# Side-chain substitutions in a nanobody against a GIY-YIG nuclease family protein

The target was a GIY-YIG nuclease family protein from an unclassified Methyloligella.

Target sequence: MSGGWVYVLTNKPNGILYTGVTADLSRRVWQHRSGLSAYFTKRYSLNRLVWCEFHESIEAAIQKERNMKHWPRTWKVRLVLAMNPDWDDLYETINQ

Starting nanobody, numbered sequentially along the chain: EVQLVESGGGLVQAGGSLRLSCVASGIDVRTSLIAWYRQPPGNERDWVATIVTGVIVYADSVKGRFTVSRDNAKNTLYLQMNSLEPEDTATYYCWDFYNDIWGQGTLVTVSS

All structures and effects on binding described here were computed, and none was tested by experiment.

1. L33D with V55Y was predicted to render the binder far less potent than the starting design. Binder Leu33 in CDR1 had touched the target's helical Ala82, and Val55 in CDR2 had rested against target Cys52 and Met83. The candidate could not be placed reliably on the target. A charge or a bulky ring may have suited these nonpolar contacts poorly, but the two effects were not separated.

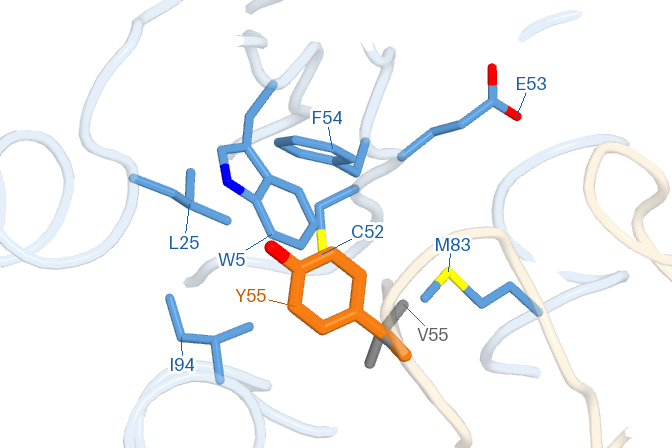
V55Y laid onto the earlier pose near target Trp5, Cys52 and Met83, with the old side chain gray, the new one orange and target residues blue. Here and below, any dashes link polar atoms that lie close in one sampled model; some don't hold up in repeat predictions, and the text doesn't count them.

2. The F97H and Y98W candidate was scored against the starting design, and its predicted binding was judged far worse. In CDR3, Phe97 had lain against the target's helical Arg78, Leu79 and Ala82, while Tyr98 had hydrogen-bonded to target Glu53 and Lys64. No dependable pose emerged. Either the more polar histidine or the loss of the tyrosine hydroxyl could have contributed.

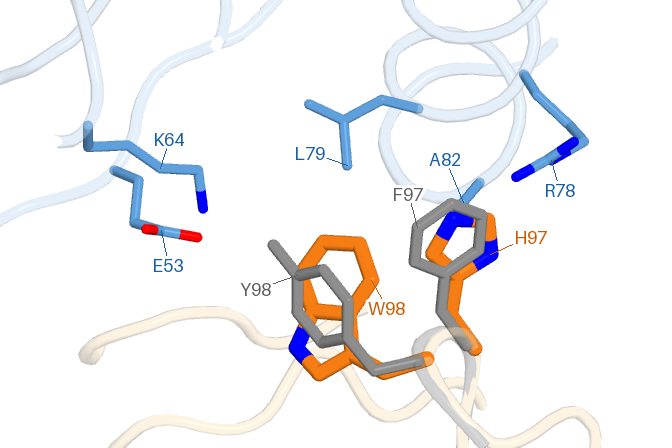
F97H and Y98W laid onto the earlier pose near target Glu53, Lys64, Arg78, Leu79 and Ala82.

3. Benchmarked against the starting design, G54N with Y98W ranked far higher for predicted binding. In CDR2, Gly54 had only grazed target Trp5 and Phe54, whereas Asn54 rested against Trp5, which binder Val55 now also reached. Trp98 gave up the tyrosine's hydrogen bonds for contact with target Leu79. Added packing plausibly helped, though neither substitution could be credited alone. Both were carried forward, and Y98W's presence here cast suspicion on His97 in the previous candidate.

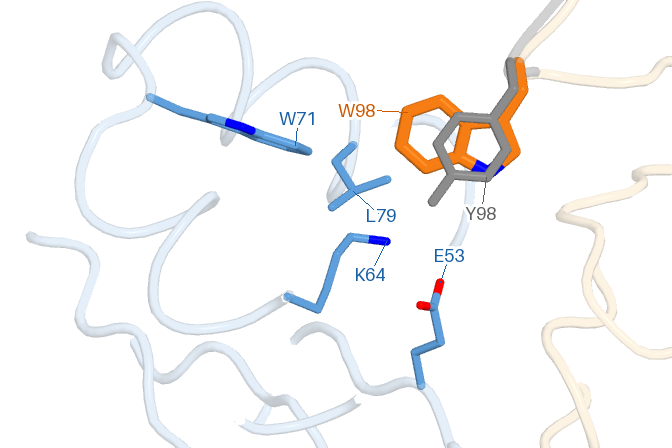
Y98W with target Glu53, Lys64, Trp71 and Leu79.

4. The L33F and F97Y candidate, set against the best design so far, was modelled as a far weaker binder. Binder Leu33 and Phe97 had both touched target Ala82, and with both enlarged, the binding position became uncertain. Crowding at this helix was one possible explanation, without showing which substitution mattered.

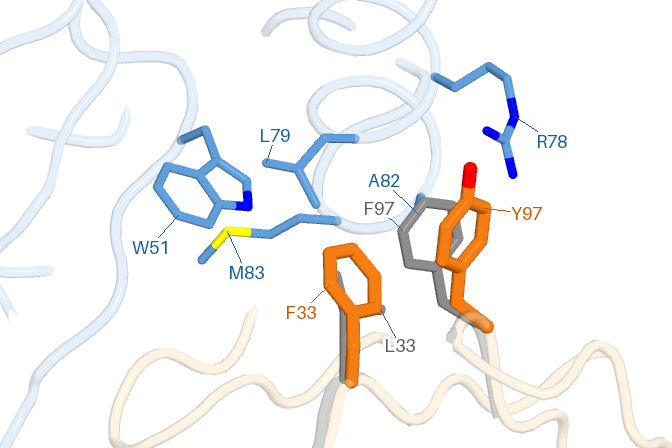
L33F and F97Y laid onto the earlier pose near target Trp51, Arg78, Leu79, Ala82 and Met83.

5. W98S was predicted to make the binder less potent than the best design so far. Trp98 had touched target Leu79, but serine kept no consistent contact. Binder Thr53 also lost its hold on target Phe54, and binder Val52 its contact with Glu53. New contacts with target Met83 and Asp86 evidently did not compensate, suggesting that the large ring helped seat the whole binder.

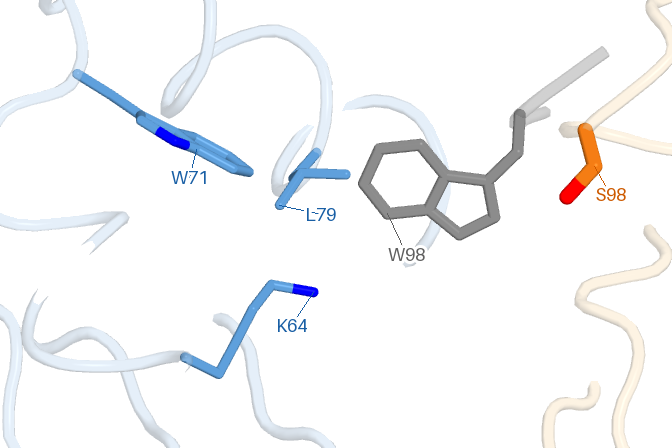
W98S with target Lys64, Trp71 and Leu79.

6. When V55R with F97Y was scored against the best design so far, its predicted binding was judged far worse. Binder Val55 had nestled among target Trp5, Cys52 and Met83, and Phe97 against the helix bearing Leu79. The model found no trustworthy arrangement. Both substitutions brought polar groups to largely nonpolar contacts, so either might have been responsible.

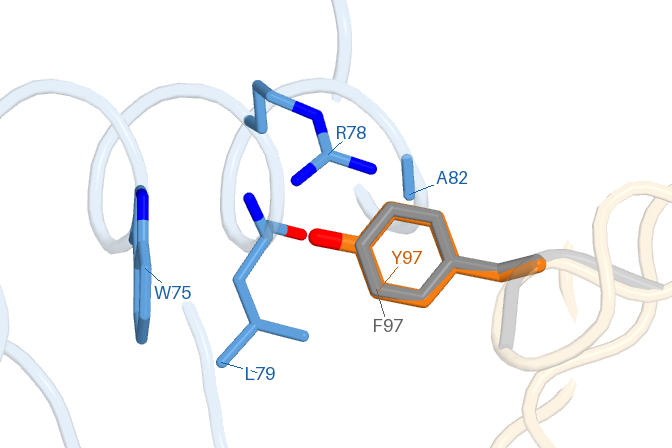
F97Y laid onto the earlier pose near target Trp75, Arg78, Leu79 and Ala82.

7. Benchmarked against the best design so far, V52G ranked far lower for predicted binding. Val52 in CDR2 had bridged the target's strand residue Glu53 and helix residue Met83. With glycine, the binder had no reliable placement. Removing the side chain probably left a gap and may also have loosened the loop.

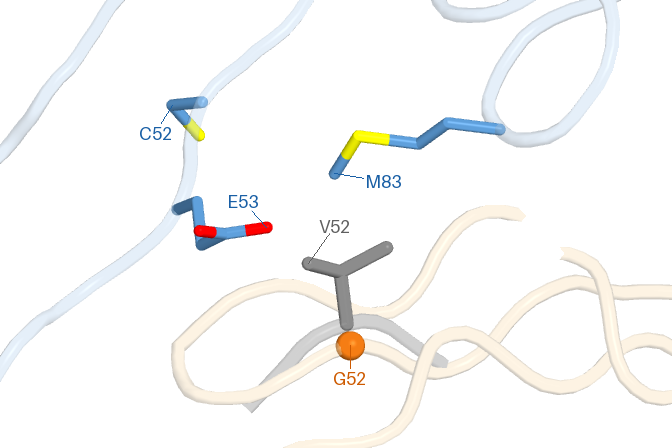
V52G laid onto the earlier pose near target Cys52, Glu53 and Met83.

8. The F97L candidate was expected to be a far weaker binder than the best design so far. Phe97 had spanned target Arg78, Leu79 and Ala82, and the leucine version could not be positioned with confidence. Since leucine is also hydrophobic, the flat shape of the ring seemed to matter.

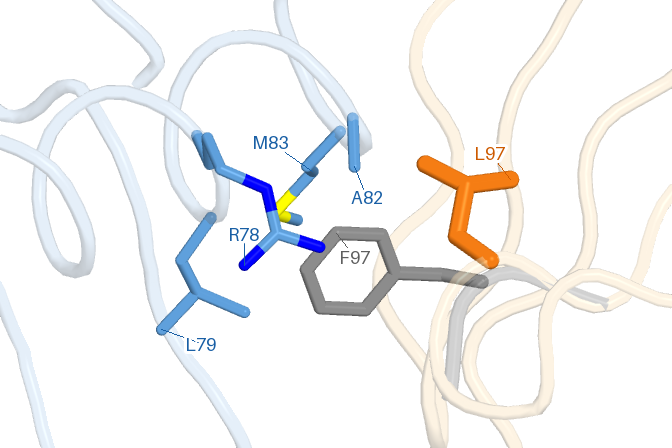
F97L laid onto the earlier pose near target Arg78, Leu79, Ala82 and Met83.

9. V52F was predicted to leave the binder far less potent than the best design so far. Valine had fitted against target Glu53 and Met83, whereas phenylalanine yielded no convincing complex. Taken with the glycine result, this suggested a space that needed filling but had limited room.

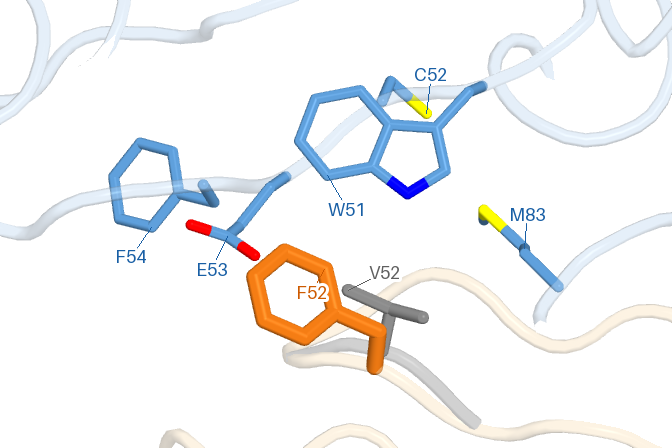
V52F laid onto the earlier pose near target Trp51, Cys52, Glu53, Phe54 and Met83.

10. The T53F and V57I candidate was scored against the best design so far, and its computed binding was judged far worse. In CDR2, Thr53 had touched target Phe54 and hydrogen-bonded to its backbone, while Val57 had met Met83 and Leu90. The new pose was uncertain. Losing threonine's hydroxyl or adding bulk at either site could have been the cause.

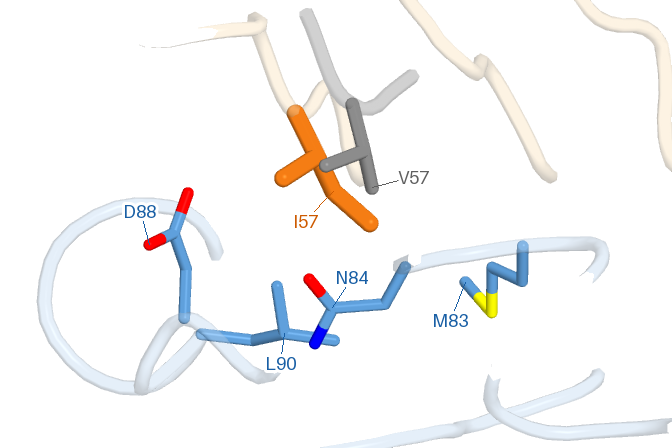
V57I with target Met83, Asn84, Asp88 and Leu90.

11. Benchmarked against the best design so far, N54I ranked higher for predicted binding. Binder Asn54 had touched only target Trp5, while isoleucine reached both Trp5 and Phe54. A hydrocarbon side chain probably complemented these two aromatic strand residues better than a polar amide did. Ile54 was carried forward.

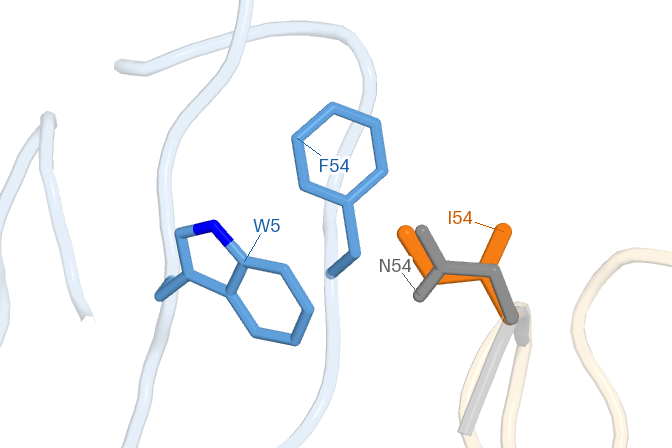
N54I with target Trp5 and Phe54.

12. The F97Y candidate, set against the best design so far, now carrying Ile54, was modelled as a far weaker binder. Phenylalanine's contacts with target Arg78, Leu79 and Ala82 gave way to an unreliable pose. Tested alone this time, one added hydroxyl was enough, perhaps because it lacked room or a hydrogen-bonding partner.

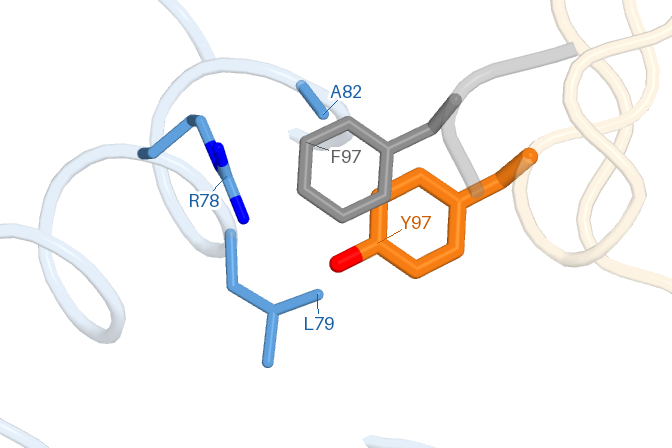
F97Y with target Arg78, Leu79 and Ala82.

13. F97L, repeated with Ile54 present, was predicted to render the binder far less potent than the best design so far. Once again, no dependable placement remained without the ring that had covered target Arg78, Leu79 and Ala82. Better packing in CDR2 apparently could not make up for this loss in CDR3.

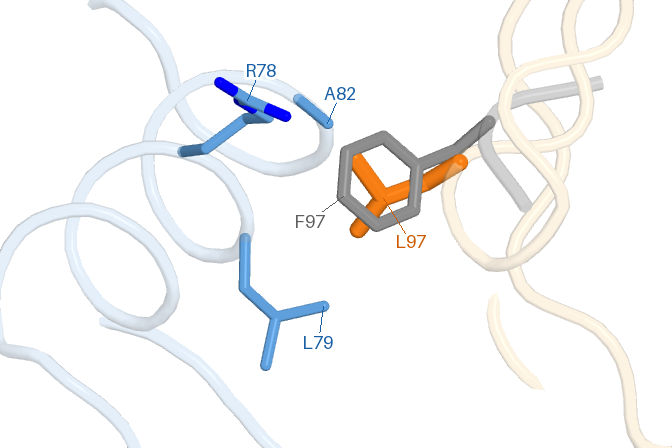
F97L with target Arg78, Leu79 and Ala82.

14. Scored against the best design so far, V55A was judged far worse in predicted binding. Binder Val55 had touched target Trp5, Cys52 and Met83, and the alanine version had no well-defined position on the target. Valine's two extra methyl groups probably filled the space where these residues met.

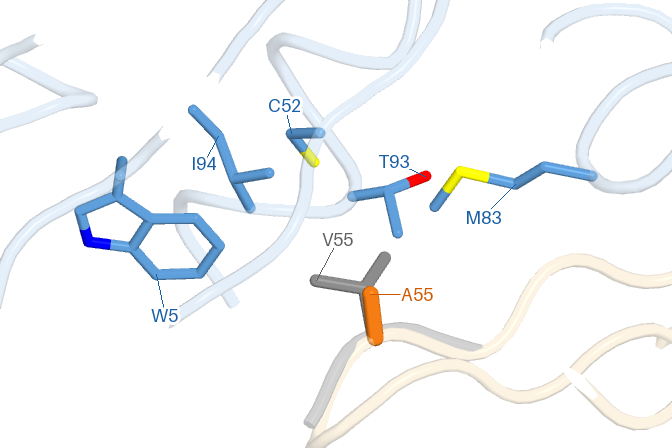
V55A laid onto the earlier pose near target Trp5, Cys52 and Met83.

15. Benchmarked against the best design so far, L33F ranked far lower for predicted binding. Binder Leu33 had touched only target Ala82, whereas phenylalanine also reached Leu79 and Met83, so the wider contact did not explain the decline. Binder Asp60 came close to the like-charged target Asp86, which may have reflected a less favorable seating.

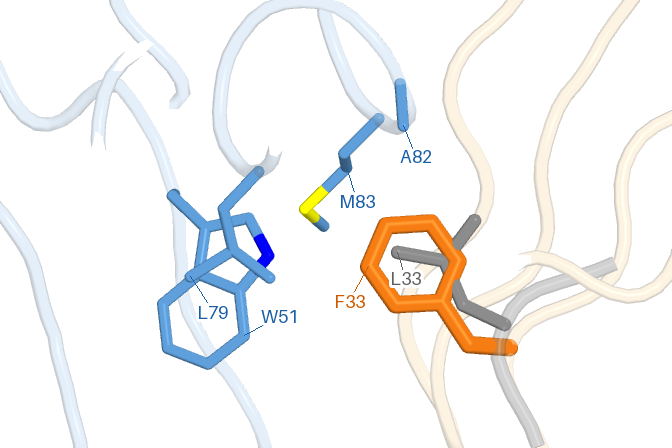
L33F with target Trp51, Leu79, Ala82 and Met83.

16. The V52F candidate, this time with Ile54, was expected to be a far weaker binder than the best design so far. The ring kept valine's contact with target Glu53 but exchanged Met83 for Trp51. Binder Thr53 lost its hydrogen bond and packing with target Phe54, and binder Trp98 lost a contact with target Trp71. Despite new contacts with Met83 and Asp86 elsewhere, the bulky ring appeared to have unseated its neighbors.

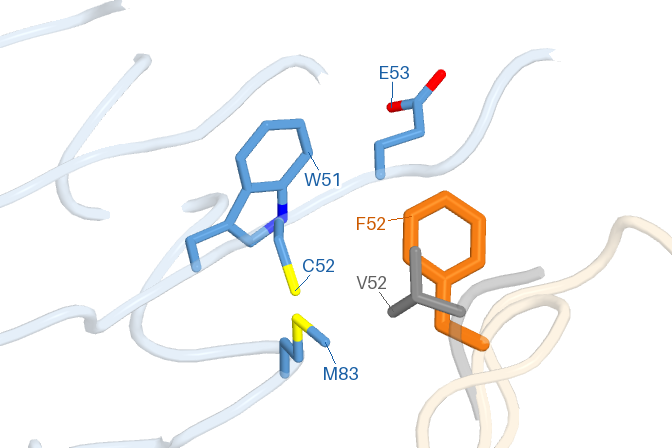
V52F with target Trp51, Cys52, Glu53 and Met83.

17. V52N was predicted to render the binder more potent than the best design so far. Asparagine retained valine's contacts with target Glu53 and Met83 and added hydrogen bonds to Glu53 and the backbone of target Cys52. Binder Thr53 also gained contact with Glu53. The compact amide probably filled the space while satisfying polar groups along the strand, which neither glycine nor phenylalanine could do. Asn52 was carried forward.

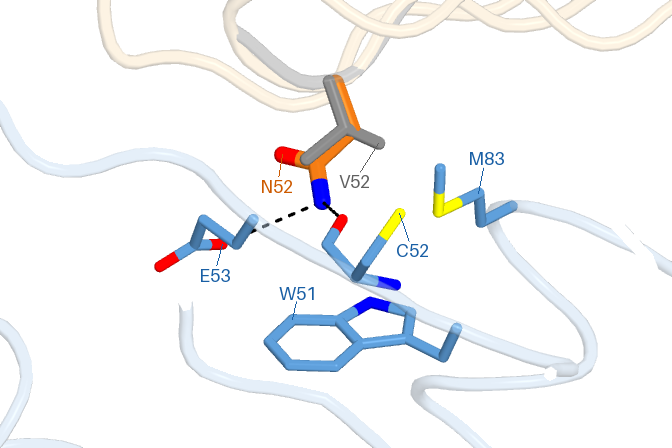
V52N with target Trp51, Cys52, Glu53 and Met83.

18. The F97W candidate was scored against the best design so far, and its predicted binding was judged far worse. Tryptophan touched the same target residues as phenylalanine, Arg78, Leu79 and Ala82, but the neighboring binder Trp98 lost contact with Leu79. The larger ring may have crowded it out, so being aromatic did not seem sufficient here.

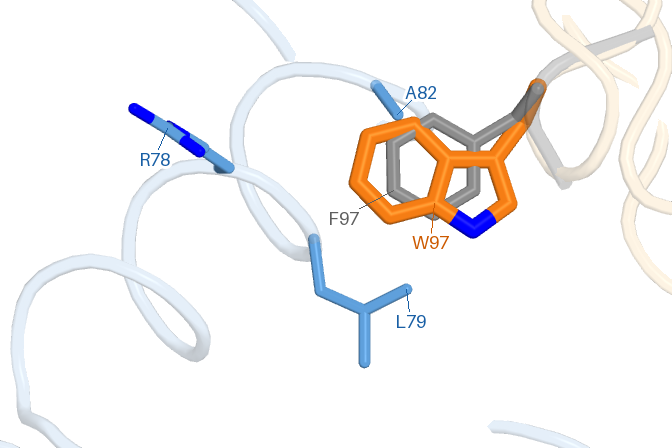
F97W with target Arg78, Leu79 and Ala82.

19. Benchmarked against the best design so far, I54L ranked about equally for predicted binding. Leucine preserved isoleucine's contacts with target Trp5 and Phe54, although binder Thr53 no longer touched Glu53. This position seemed to depend more on hydrophobic bulk than on exact branching. Ile54 was retained.

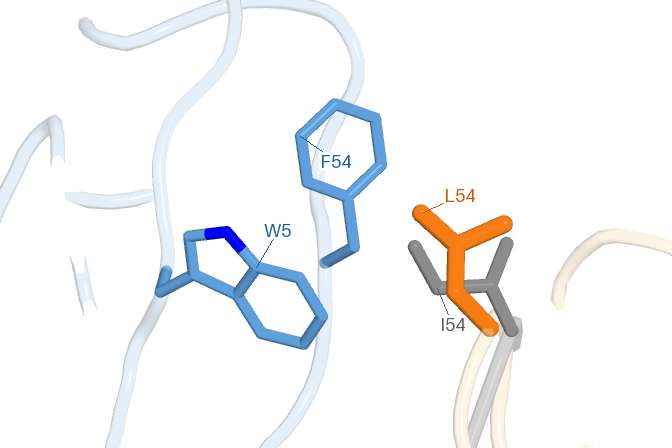
I54L with target Trp5 and Phe54.

The best design overall was candidate 17, which differed from the start by V52N, G54I and Y98W. Its predicted binding was far better than the starting design's, and its interface was modelled with confidence.

Final sequence: EVQLVESGGGLVQAGGSLRLSCVASGIDVRTSLIAWYRQPPGNERDWVATINTIVIVYADSVKGRFTVSRDNAKNTLYLQMNSLEPEDTATYYCWDFWNDIWGQGTLVTVSS

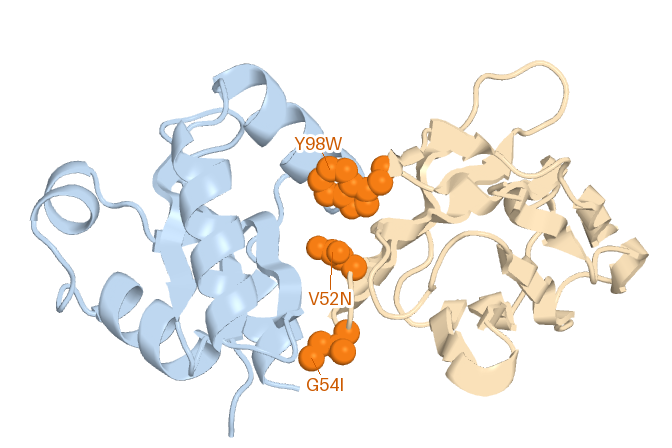
The final complex, with the target pale blue, the binder pale orange and the side chains that differ from the start as orange spheres.

The predictions favored a binder that covered two adjoining target surfaces. Against the helix bearing Arg78, Leu79 and Ala82, they favored phenylalanine at binder position 97 over leucine, tyrosine or tryptophan, and leucine at 33 over phenylalanine. At 98, tryptophan reached target Trp71 and Leu79 and outperformed serine, although its advantage over tyrosine was never isolated.

Along the target's strands, the predictions favored a compact, hydrogen-bonding asparagine at binder position 52, isoleucine or leucine at 54 against target Trp5 and Phe54, and valine at 55 against Trp5, Cys52 and Met83. Binder Thr50 and Thr53 supplied hydrogen bonds to the target backbone, Trp47, Val57 and Trp95 added packing, and Lys63 formed a salt bridge with target Asp88, but none of these was varied alone.

The changes to avoid, by these predictions, were shrinking binder positions 52, 55 or 98, placing a phenyl ring at 33 or 52, and replacing Phe97 even with a close relative. Added contacts were favored when they left the neighboring ones in place.